Student: The target is a nonstructural protein from Microviridae sp.

Target sequence: MKLNAYTIFDVASGIYMRPFFSQADGQAIRGFKDIATDADHEVGKHPEDYTLFRVGSFNDTTGKMDGDELEKLATGLEMVAQDRQPTQADLKLATEG

Starting antibody Fv: VH: QVQLKESGPGLVAPSQSLSITCTVSGFSITGQLMNWVRQPPGKGLEWLGMIVTPEYIAYNSALKSRLSISKDNSKSQVFLKMNSLHTDDTARYYCARQYYGGLDYWGQGTTLTVSS VL: DIQMTQSPASLSASVGETVTITCRASGNIYKRLAWYQQKQGKSPQLLVYYADKLADGVPSRFSGSGSGTQYSLKINSLQPEDFGSYYCQHLGKPPSTFGGGTKLEIK

Predicted complex (target, then binder):
Amino acid sequence: MKLNAYTIFDVASGIYMRPFFSQADGQAIRGFKDIATDADHEVGKHPEDYTLFRVGSFNDTTGKMDGDELEKLATGLEMVAQDRQPTQADLKLATEG
Amino acid sequence: QVQLKESGPGLVAPSQSLSITCTVSGFSITGQLMNWVRQPPGKGLEWLGMIVTPEYIAYNSALKSRLSISKDNSKSQVFLKMNSLHTDDTARYYCARQYYGGLDYWGQGTTLTVSS
Amino acid sequence: DIQMTQSPASLSASVGETVTITCRASGNIYKRLAWYQQKQGKSPQLLVYYADKLADGVPSRFSGSGSGTQYSLKINSLQPEDFGSYYCQHLGKPPSTFGGGTKLEIK
Repeated sequence: MKLNAYTIFDVASGIYMRPFFSQADGQAIRGFKDIATDADHEVGKHPEDYTLFRVGSFNDTTGKMDGDELEKLATGLEMVAQDRQPTQADLKLATEG
Repeated sequence: QVQLKESGPGLVAPSQSLSITCTVSGFSITGQLMNWVRQPPGKGLEWLGMIVTPEYIAYNSALKSRLSISKDNSKSQVFLKMNSLHTDDTARYYCARQYYGGLDYWGQGTTLTVSS
Repeated sequence: DIQMTQSPASLSASVGETVTITCRASGNIYKRLAWYQQKQGKSPQLLVYYADKLADGVPSRFSGSGSGTQYSLKINSLQPEDFGSYYCQHLGKPPSTFGGGTKLEIK
């Protein structure tokens, strides 16, 4: 089976986290959302600094790793916006407008 | 032996465009966060923008309409373009690498003078 | 966008004194802050990253501190080679911004 390889870029540091693997981009995005919305995770503490990239593939039958051009998939802010609980500002906007 | 070297036209007339090239050796720029910074004579540092990939570029908000940043990983080059030059664009222009939360390598900079 | 207010704009001190330069951010920057030294006619050089970590080769008389919106650079036992300009920079979610700078003159 060919797995996609992913990483998370920290724009503040200018470095990439250790890669992880998933069968599809949707699975990687869901996992990224989980940590971007987790207040105890480093990504969740400052989701505005983090971006999910697809970077290559890994074949679990042959053990071959292939690199690819970095493809931006999602930002931490996008994940928080999708999962966001209403804030007091959001409640004010809803009652005022 | 890391080296960043900016090269540009030196002198440009107002309303024309600027192109500056940063040539990098000693590390691969692929996936690296590269920054452009300028400094007008006798003034402070001004961040212009950054690039990681063609899909991850950011610009100084006040200058965004005039700026374009790109890179060629295979040539180890980062490019800055600026349109509609004014005399107050006269400055020393730097490229720099961002690594571990700081701009750890800077070029020597190249001076642009915008004058009739 | 985050704005950085750096103070003082200029500072004179004698060799052996301790000086402090401050930067205030317009919002929480979570220690995503660097300090630079620039000597006249030279490129800036990184002094401190992540608010409080010294870059390689920087003398231990330099130290950074702060969190949230308030950050400081301290120079203990000031030396003649420490004169020049100092800048803070917010790093994190773009756009990045520099403080206005501090010119340090040695008496």

All structures and binding outcomes here are computed, not measured.

Numbering sequentially along each chain, the first candidate is L:P94Y. L:Pro94, in CDR-L3, packs against the target's Val11. How does its predicted binding compare with the parent's?

Tutor: It is far worse, and no reliable pose emerges. Proline probably shapes the loop while offering Val11 a compact nonpolar surface, and a bulky tyrosine may spoil both.

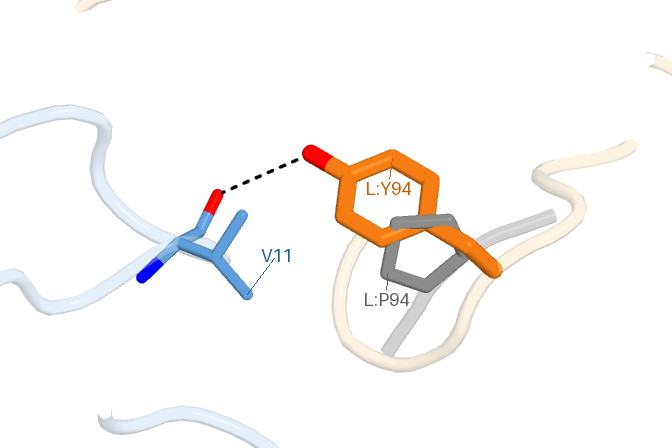
L:P94Y beside the target's Val11, with the old side chain gray, the new one orange and target residues blue. The close-ups each come from a single predicted structure, whose polar contacts are dashed; the text counts only contacts that most of the models share.

Student: L:Gly92, in the same loop, only grazes the target's Val11, Ala12 and Asp49. Is binding predicted to be better with L:G92R?

Tutor: No, worse, and the binder's placement is uncertain. Arginine might seem a partner for Asp49, but there may be too little room, or the loop may need glycine's flexibility.

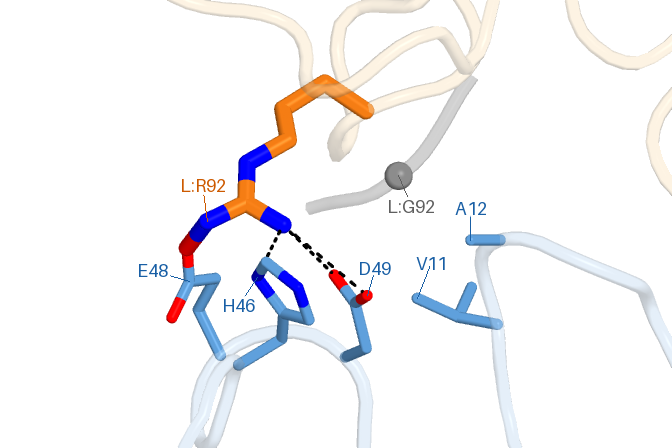
L:G92R with the target's Val11, Ala12, His46, Glu48 and Asp49.

Student: L:Arg32, in CDR-L1, lies against the target's Ala12 and His46 and forms salt bridges with Glu42 and Asp49. Does L:R32T weaken or strengthen the modelled association?

Tutor: It weakens it greatly, leaving no dependable pose. Threonine is short and neutral, so it presumably cannot reach or compensate those acidic side chains.

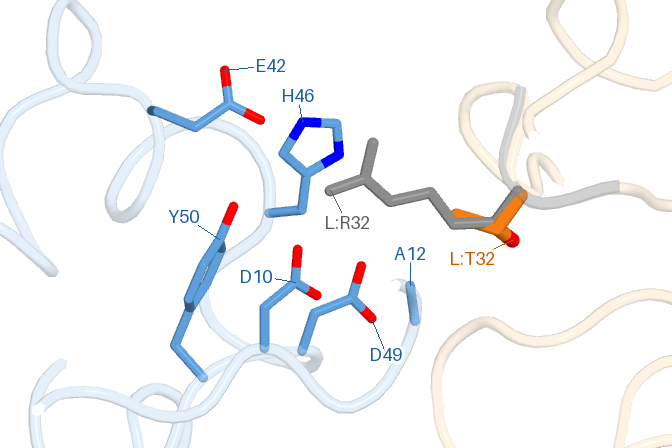
L:R32T laid onto the parent's pose, with the target's Asp10, Ala12, Glu42, His46, Asp49 and Tyr50.

Student: H:Glu55, in CDR-H2, hydrogen-bonds to the backbone of the target's Lys72. How does H:E55D change predicted affinity?

Tutor: It probably raises it, and this candidate becomes the parent. H:Asp55 packs against Lys72 and hydrogen-bonds to it through its own backbone. The shorter side chain may let the loop settle closer while keeping a negative charge near the lysine.

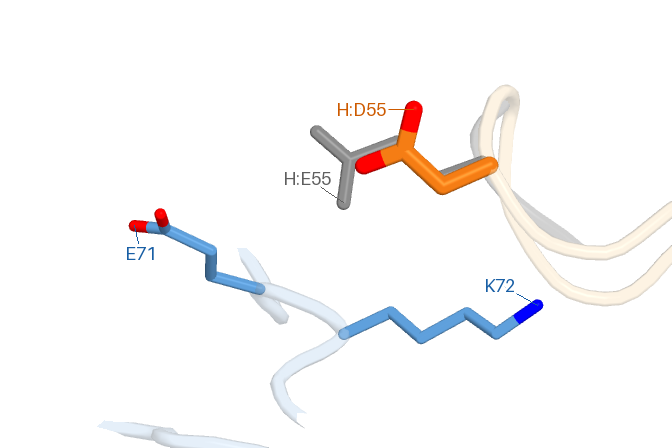
H:E55D with the target's Glu71 and Lys72.

Student: H:Gly101, in CDR-H3, makes a backbone-to-backbone hydrogen bond with the target's Ser13. Which is expected to bind more tightly, H:G101Y or the parent?

Tutor: The parent. The tyrosine hydrogen-bonds to the target's Asp10 and covers Ala12 and Ser13, but the backbone bond disappears. L:Arg32 also loses the salt bridge to Asp10 and hydrogen bond to the target's Tyr50 that it has in this parent, and L:Tyr50 leaves Ser13. The ring seems to gain contacts at its neighbors' expense.

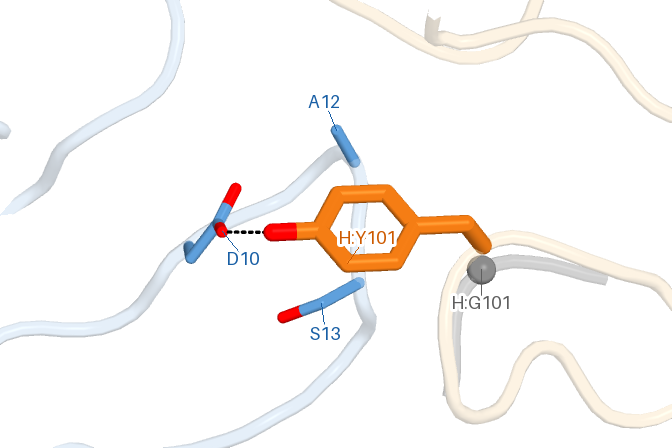
H:G101Y with the target's Asp10, Ala12 and Ser13.

Student: Next, H:Y56R with H:Y100N. H:Tyr56 packs on the target's Phe9, Val11 and Phe53, while H:Tyr100 touches Ile15 and pairs backbones with Ser13. True or false: these mutations change predicted binding very little.

Tutor: False; it deteriorates sharply, with no trustworthy pose. Putting a charge against that hydrophobic patch is a plausible cause, but this candidate cannot separate the two mutations.

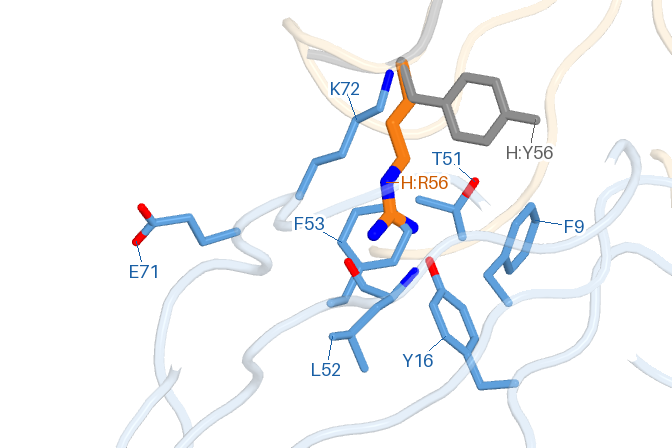
H:Y56R laid onto the parent's pose, with target residues including Phe9, Thr51 and Phe53.

Student: L:Lys93, in CDR-L3, rests on the target's Glu48 and Leu77, and its backbone hydrogen-bonds to Asp49. Following L:K93S, how does modelled binding compare?

Tutor: It is comparable, so the parent stays. Serine keeps the bond to Asp49 and the Glu48 contact, and trades Leu77 for a hydrogen bond to Glu48's backbone. The lysine's charge appears dispensable despite the acids nearby.

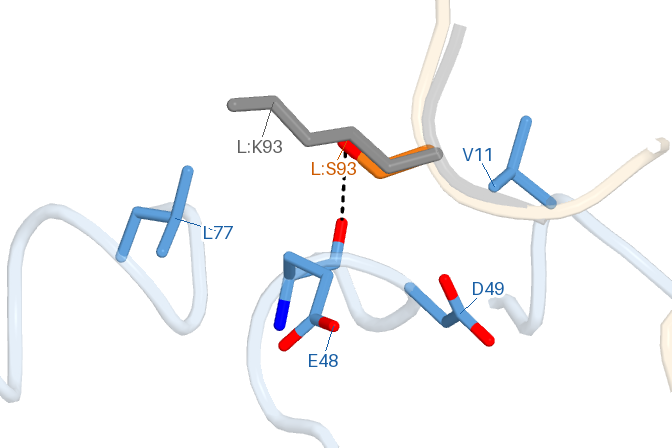
L:K93S with the target's Val11, Glu48, Asp49 and Leu77.

Student: Back to H:Gly101 and its backbone bond with the target's Ser13. Is binding expected to be better with H:G101S?

Tutor: No, far worse, and the pose is unresolved. Size alone cannot explain this, since the larger tyrosine does less harm. Glycine may suit the loop's shape, with tyrosine recovering some of the cost through contacts of its own.

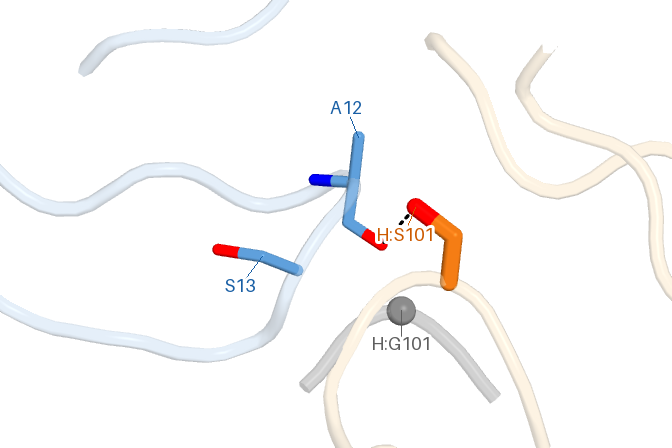
H:G101S with the target's Ala12 and Ser13.

Student: Does L:G92Y, at the glycine that skims the target's Val11, Ala12 and Asp49, weaken or strengthen the predicted association?

Tutor: It weakens it severely, and no convincing complex forms. With arginine also unfavorable, this sparse contact probably marks a tight spot or a backbone requirement, rather than a cavity to fill.

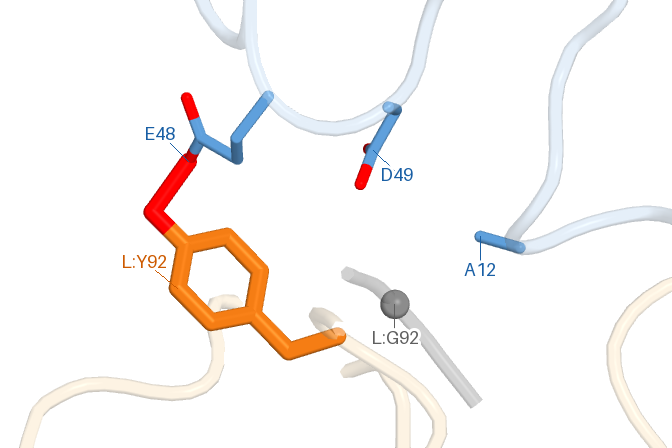
L:G92Y with the target's Ala12, Glu48 and Asp49.

Student: Now H:Y100N alone, replacing the tyrosine that touches the target's Ile15 and bonds to Ser13 through its backbone. How does computed affinity change?

Tutor: It probably rises, and this candidate is the new parent, carrying H:E55D too. Asparagine keeps the same contacts, so they don't explain the gain, though the ring is evidently unnecessary. This also points to H:Y56R as the damaging half of the earlier pair.

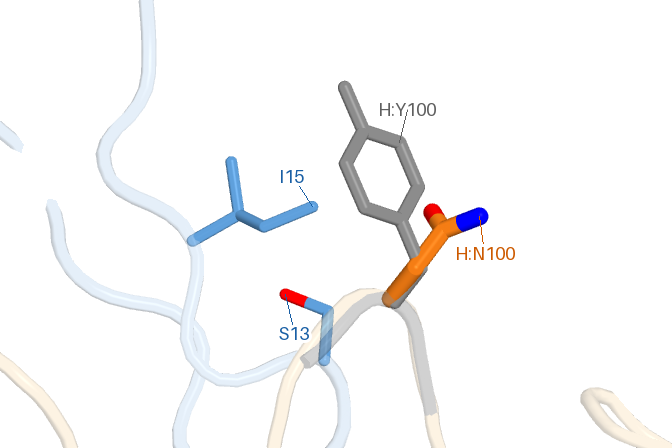
H:Y100N with the target's Ser13 and Ile15.

Student: Consider H:Y56I with L:L91Y. H:Tyr56 now covers the target's Phe9, Val11, Thr51 and Phe53, and L:Leu91 just brushes Val11 and Ala12. Which is predicted to bind more tightly, candidate or parent?

Tutor: The parent, by a wide margin; the candidate has no well-defined pose. Isoleucine may be too small to span the patch, or the new tyrosine may crowd the target's loop. Neither mutation can be blamed individually.

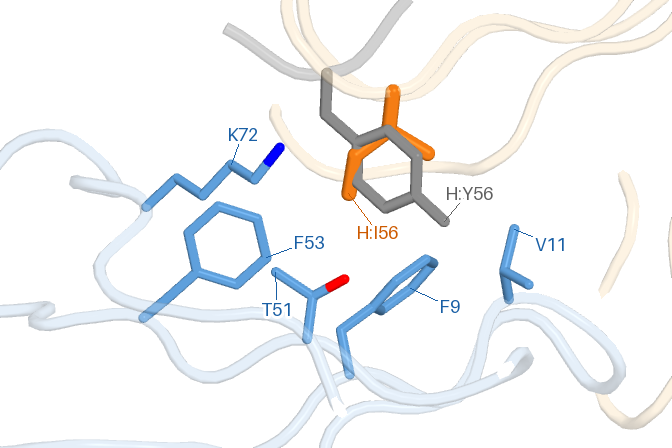
H:Y56I with the target's Phe9, Val11, Thr51, Phe53 and Lys72.

Student: H:G101Y returns, now beside H:Asn100, again replacing the glycine bonded to the target's Ser13. True or false: predicted binding changes very little.

Tutor: True, and the parent stays. This time the tyrosine retains the backbone bond while reaching Asp10, Ala12 and Ser13. L:Arg32 still loses its Asp10 salt bridge and L:Tyr50 its Ser13 contact, so gains and losses may cancel.

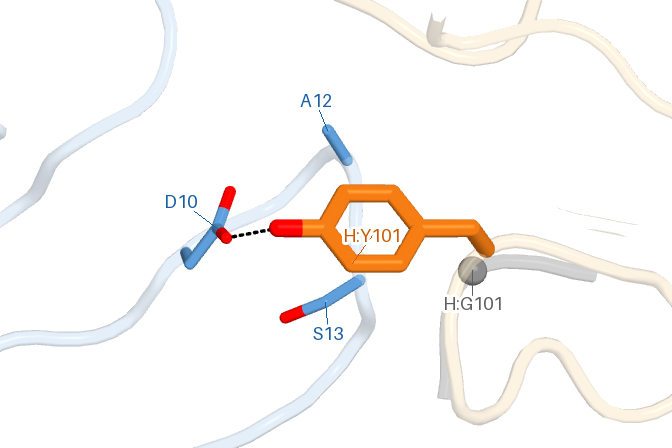
H:G101Y with the target's Asp10, Ala12 and Ser13.

Student: H:Gln98, in CDR-H3, hydrogen-bonds to the backbone of the target's Val11 and Ala12. Following H:Q98H, how does expected binding compare?

Tutor: It is about equal, and glutamine is kept. Histidine preserves the bond to Ala12 and packs against it, which perhaps offsets losing the bond to Val11. H:Leu33's contact with the target's Gly14 and L:Arg32's bridge to Asp10 also go, without an evident net cost.

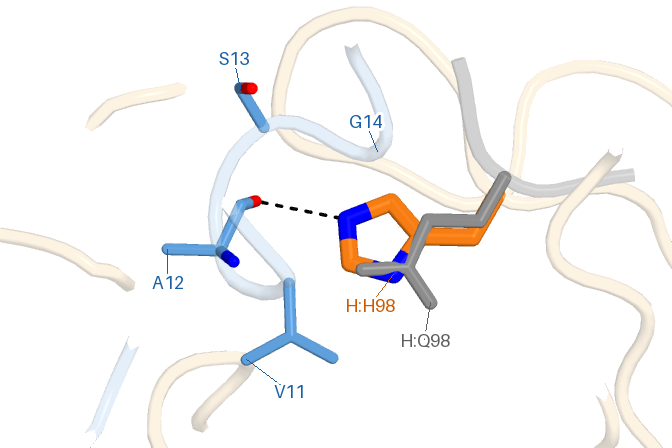
H:Q98H with the target's Val11, Ala12, Ser13 and Gly14.

Student: In CDR-H2, H:Val52 touches the target's Phe9, and H:Thr53 touches Phe53 and Leu70. Is modelled binding better with H:V52L and H:T53I together?

Tutor: Yes, better, and both pass into the parent. H:Leu52 reaches Phe53 and Leu70 as well as Phe9, while H:Ile53 keeps threonine's partners. Elsewhere, L:Leu91 settles onto Ala12 and H:Leu33 leaves Gly14. Larger nonpolar side chains likely cover this hydrophobic surface more fully, though the credit belongs to the pair.

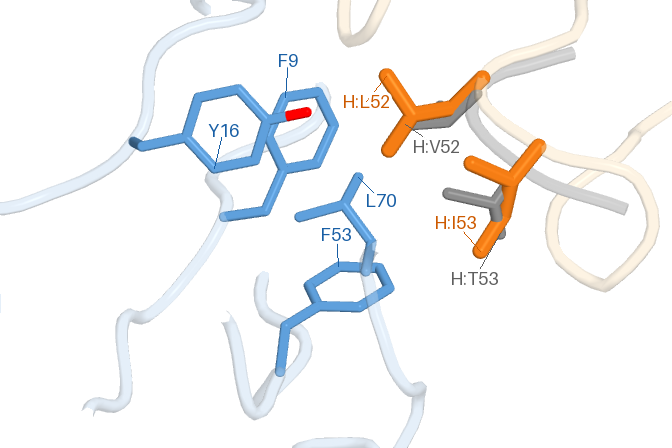
H:V52L and H:T53I with the target's Phe9, Tyr16, Phe53 and Leu70.

Student: Then H:Y56E with L:R32T. The tyrosine sits on the target's Phe9, Val11, Thr51 and Phe53; the arginine now forms salt bridges with Asp10 and Asp49 and packs on Ala12 and His46. Does this weaken or strengthen the predicted association?

Tutor: It weakens it drastically, with no credible pose. L:R32T is already very costly alone in the starting design. Glutamate should suit a hydrophobic patch poorly, but its share is unknown.

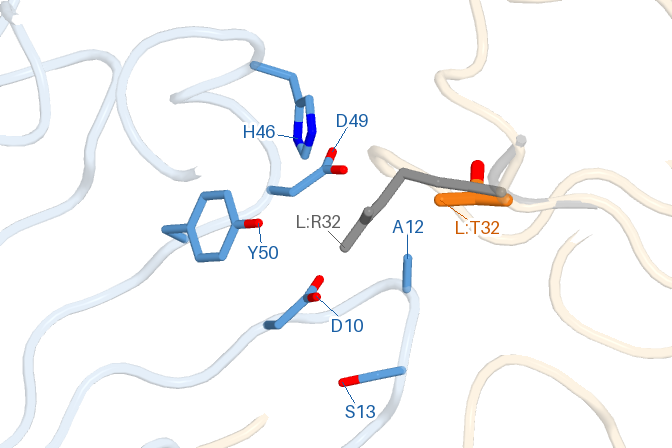
L:R32T laid onto the parent's pose, with target residues including Asp10, His46 and Asp49.

Student: With the new CDR-H2 in place, H:Gly101 still pairs backbones with the target's Ser13. How does H:G101Y change predicted affinity here?

Tutor: It probably lowers it. Tyrosine keeps that bond and again reaches Asp10, Ala12 and Ser13. But besides L:Arg32's bridge to Asp10 and L:Tyr50's contact with Ser13, L:Leu91's newly gained packing on Ala12 is lost. This parent may simply have more to lose.

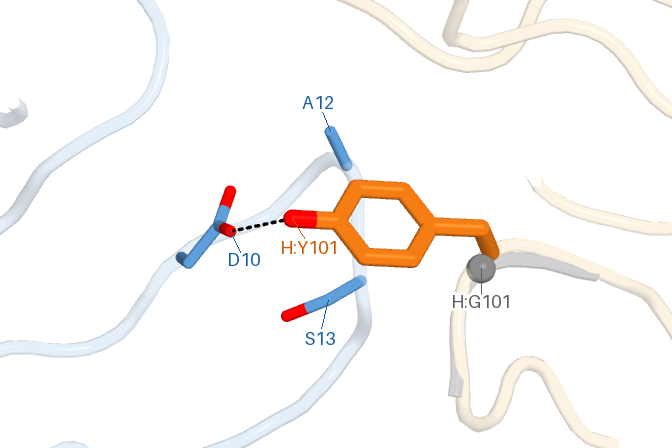
H:G101Y with the target's Asp10, Ala12 and Ser13.

Student: Which design comes out best overall?

Tutor: The one carrying H:V52L, H:T53I, H:E55D and H:Y100N. It is predicted to bind far better than the starting design, with moderate confidence in the modelled interface.

Final sequence: VH: QVQLKESGPGLVAPSQSLSITCTVSGFSITGQLMNWVRQPPGKGLEWLGMILIPDYIAYNSALKSRLSISKDNSKSQVFLKMNSLHTDDTARYYCARQYNGGLDYWGQGTTLTVSS VL: DIQMTQSPASLSASVGETVTITCRASGNIYKRLAWYQQKQGKSPQLLVYYADKLADGVPSRFSGSGSGTQYSLKINSLQPEDFGSYYCQHLGKPPSTFGGGTKLEIK

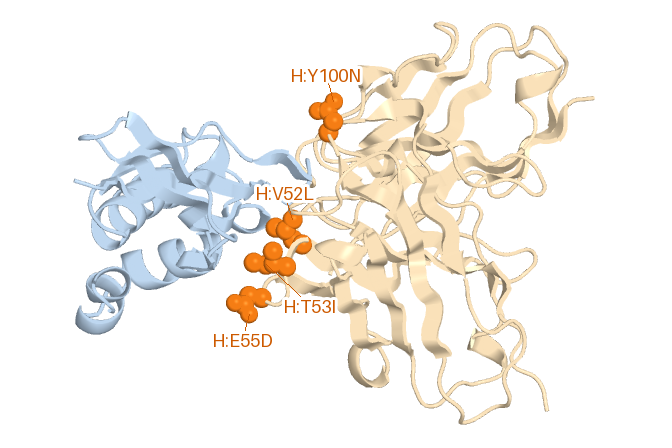
The whole final complex, with the target pale blue, the binder pale orange and side chains that differ from the start as orange spheres.

Student: So what does this target want from a binder?

Tutor: The predictions favor nonpolar coverage of the target's Phe9, Val11, Phe53 and Leu70, supplied by H:Leu52 and H:Ile53 together with the ring of H:Tyr56. At the edge, the target's Lys72 is better served by the short H:Asp55 than by glutamate.

Along the target's Val11 to Ser13 loop, they favor hydrogen bonds to the backbone, from glutamine or histidine at H:98 and from the main chain of H:Asn100 and H:Gly101. The acidic patch around the target's Asp49 calls for the long, positive L:Arg32, whereas L:93 accepts lysine or serine.

They argue against shortening L:Arg32 to threonine, adding bulk at L:Gly92 or L:Pro94, and replacing H:Gly101, where tyrosine at best breaks even. Every candidate lacking H:Tyr56 also fares badly, although each carries a second mutation.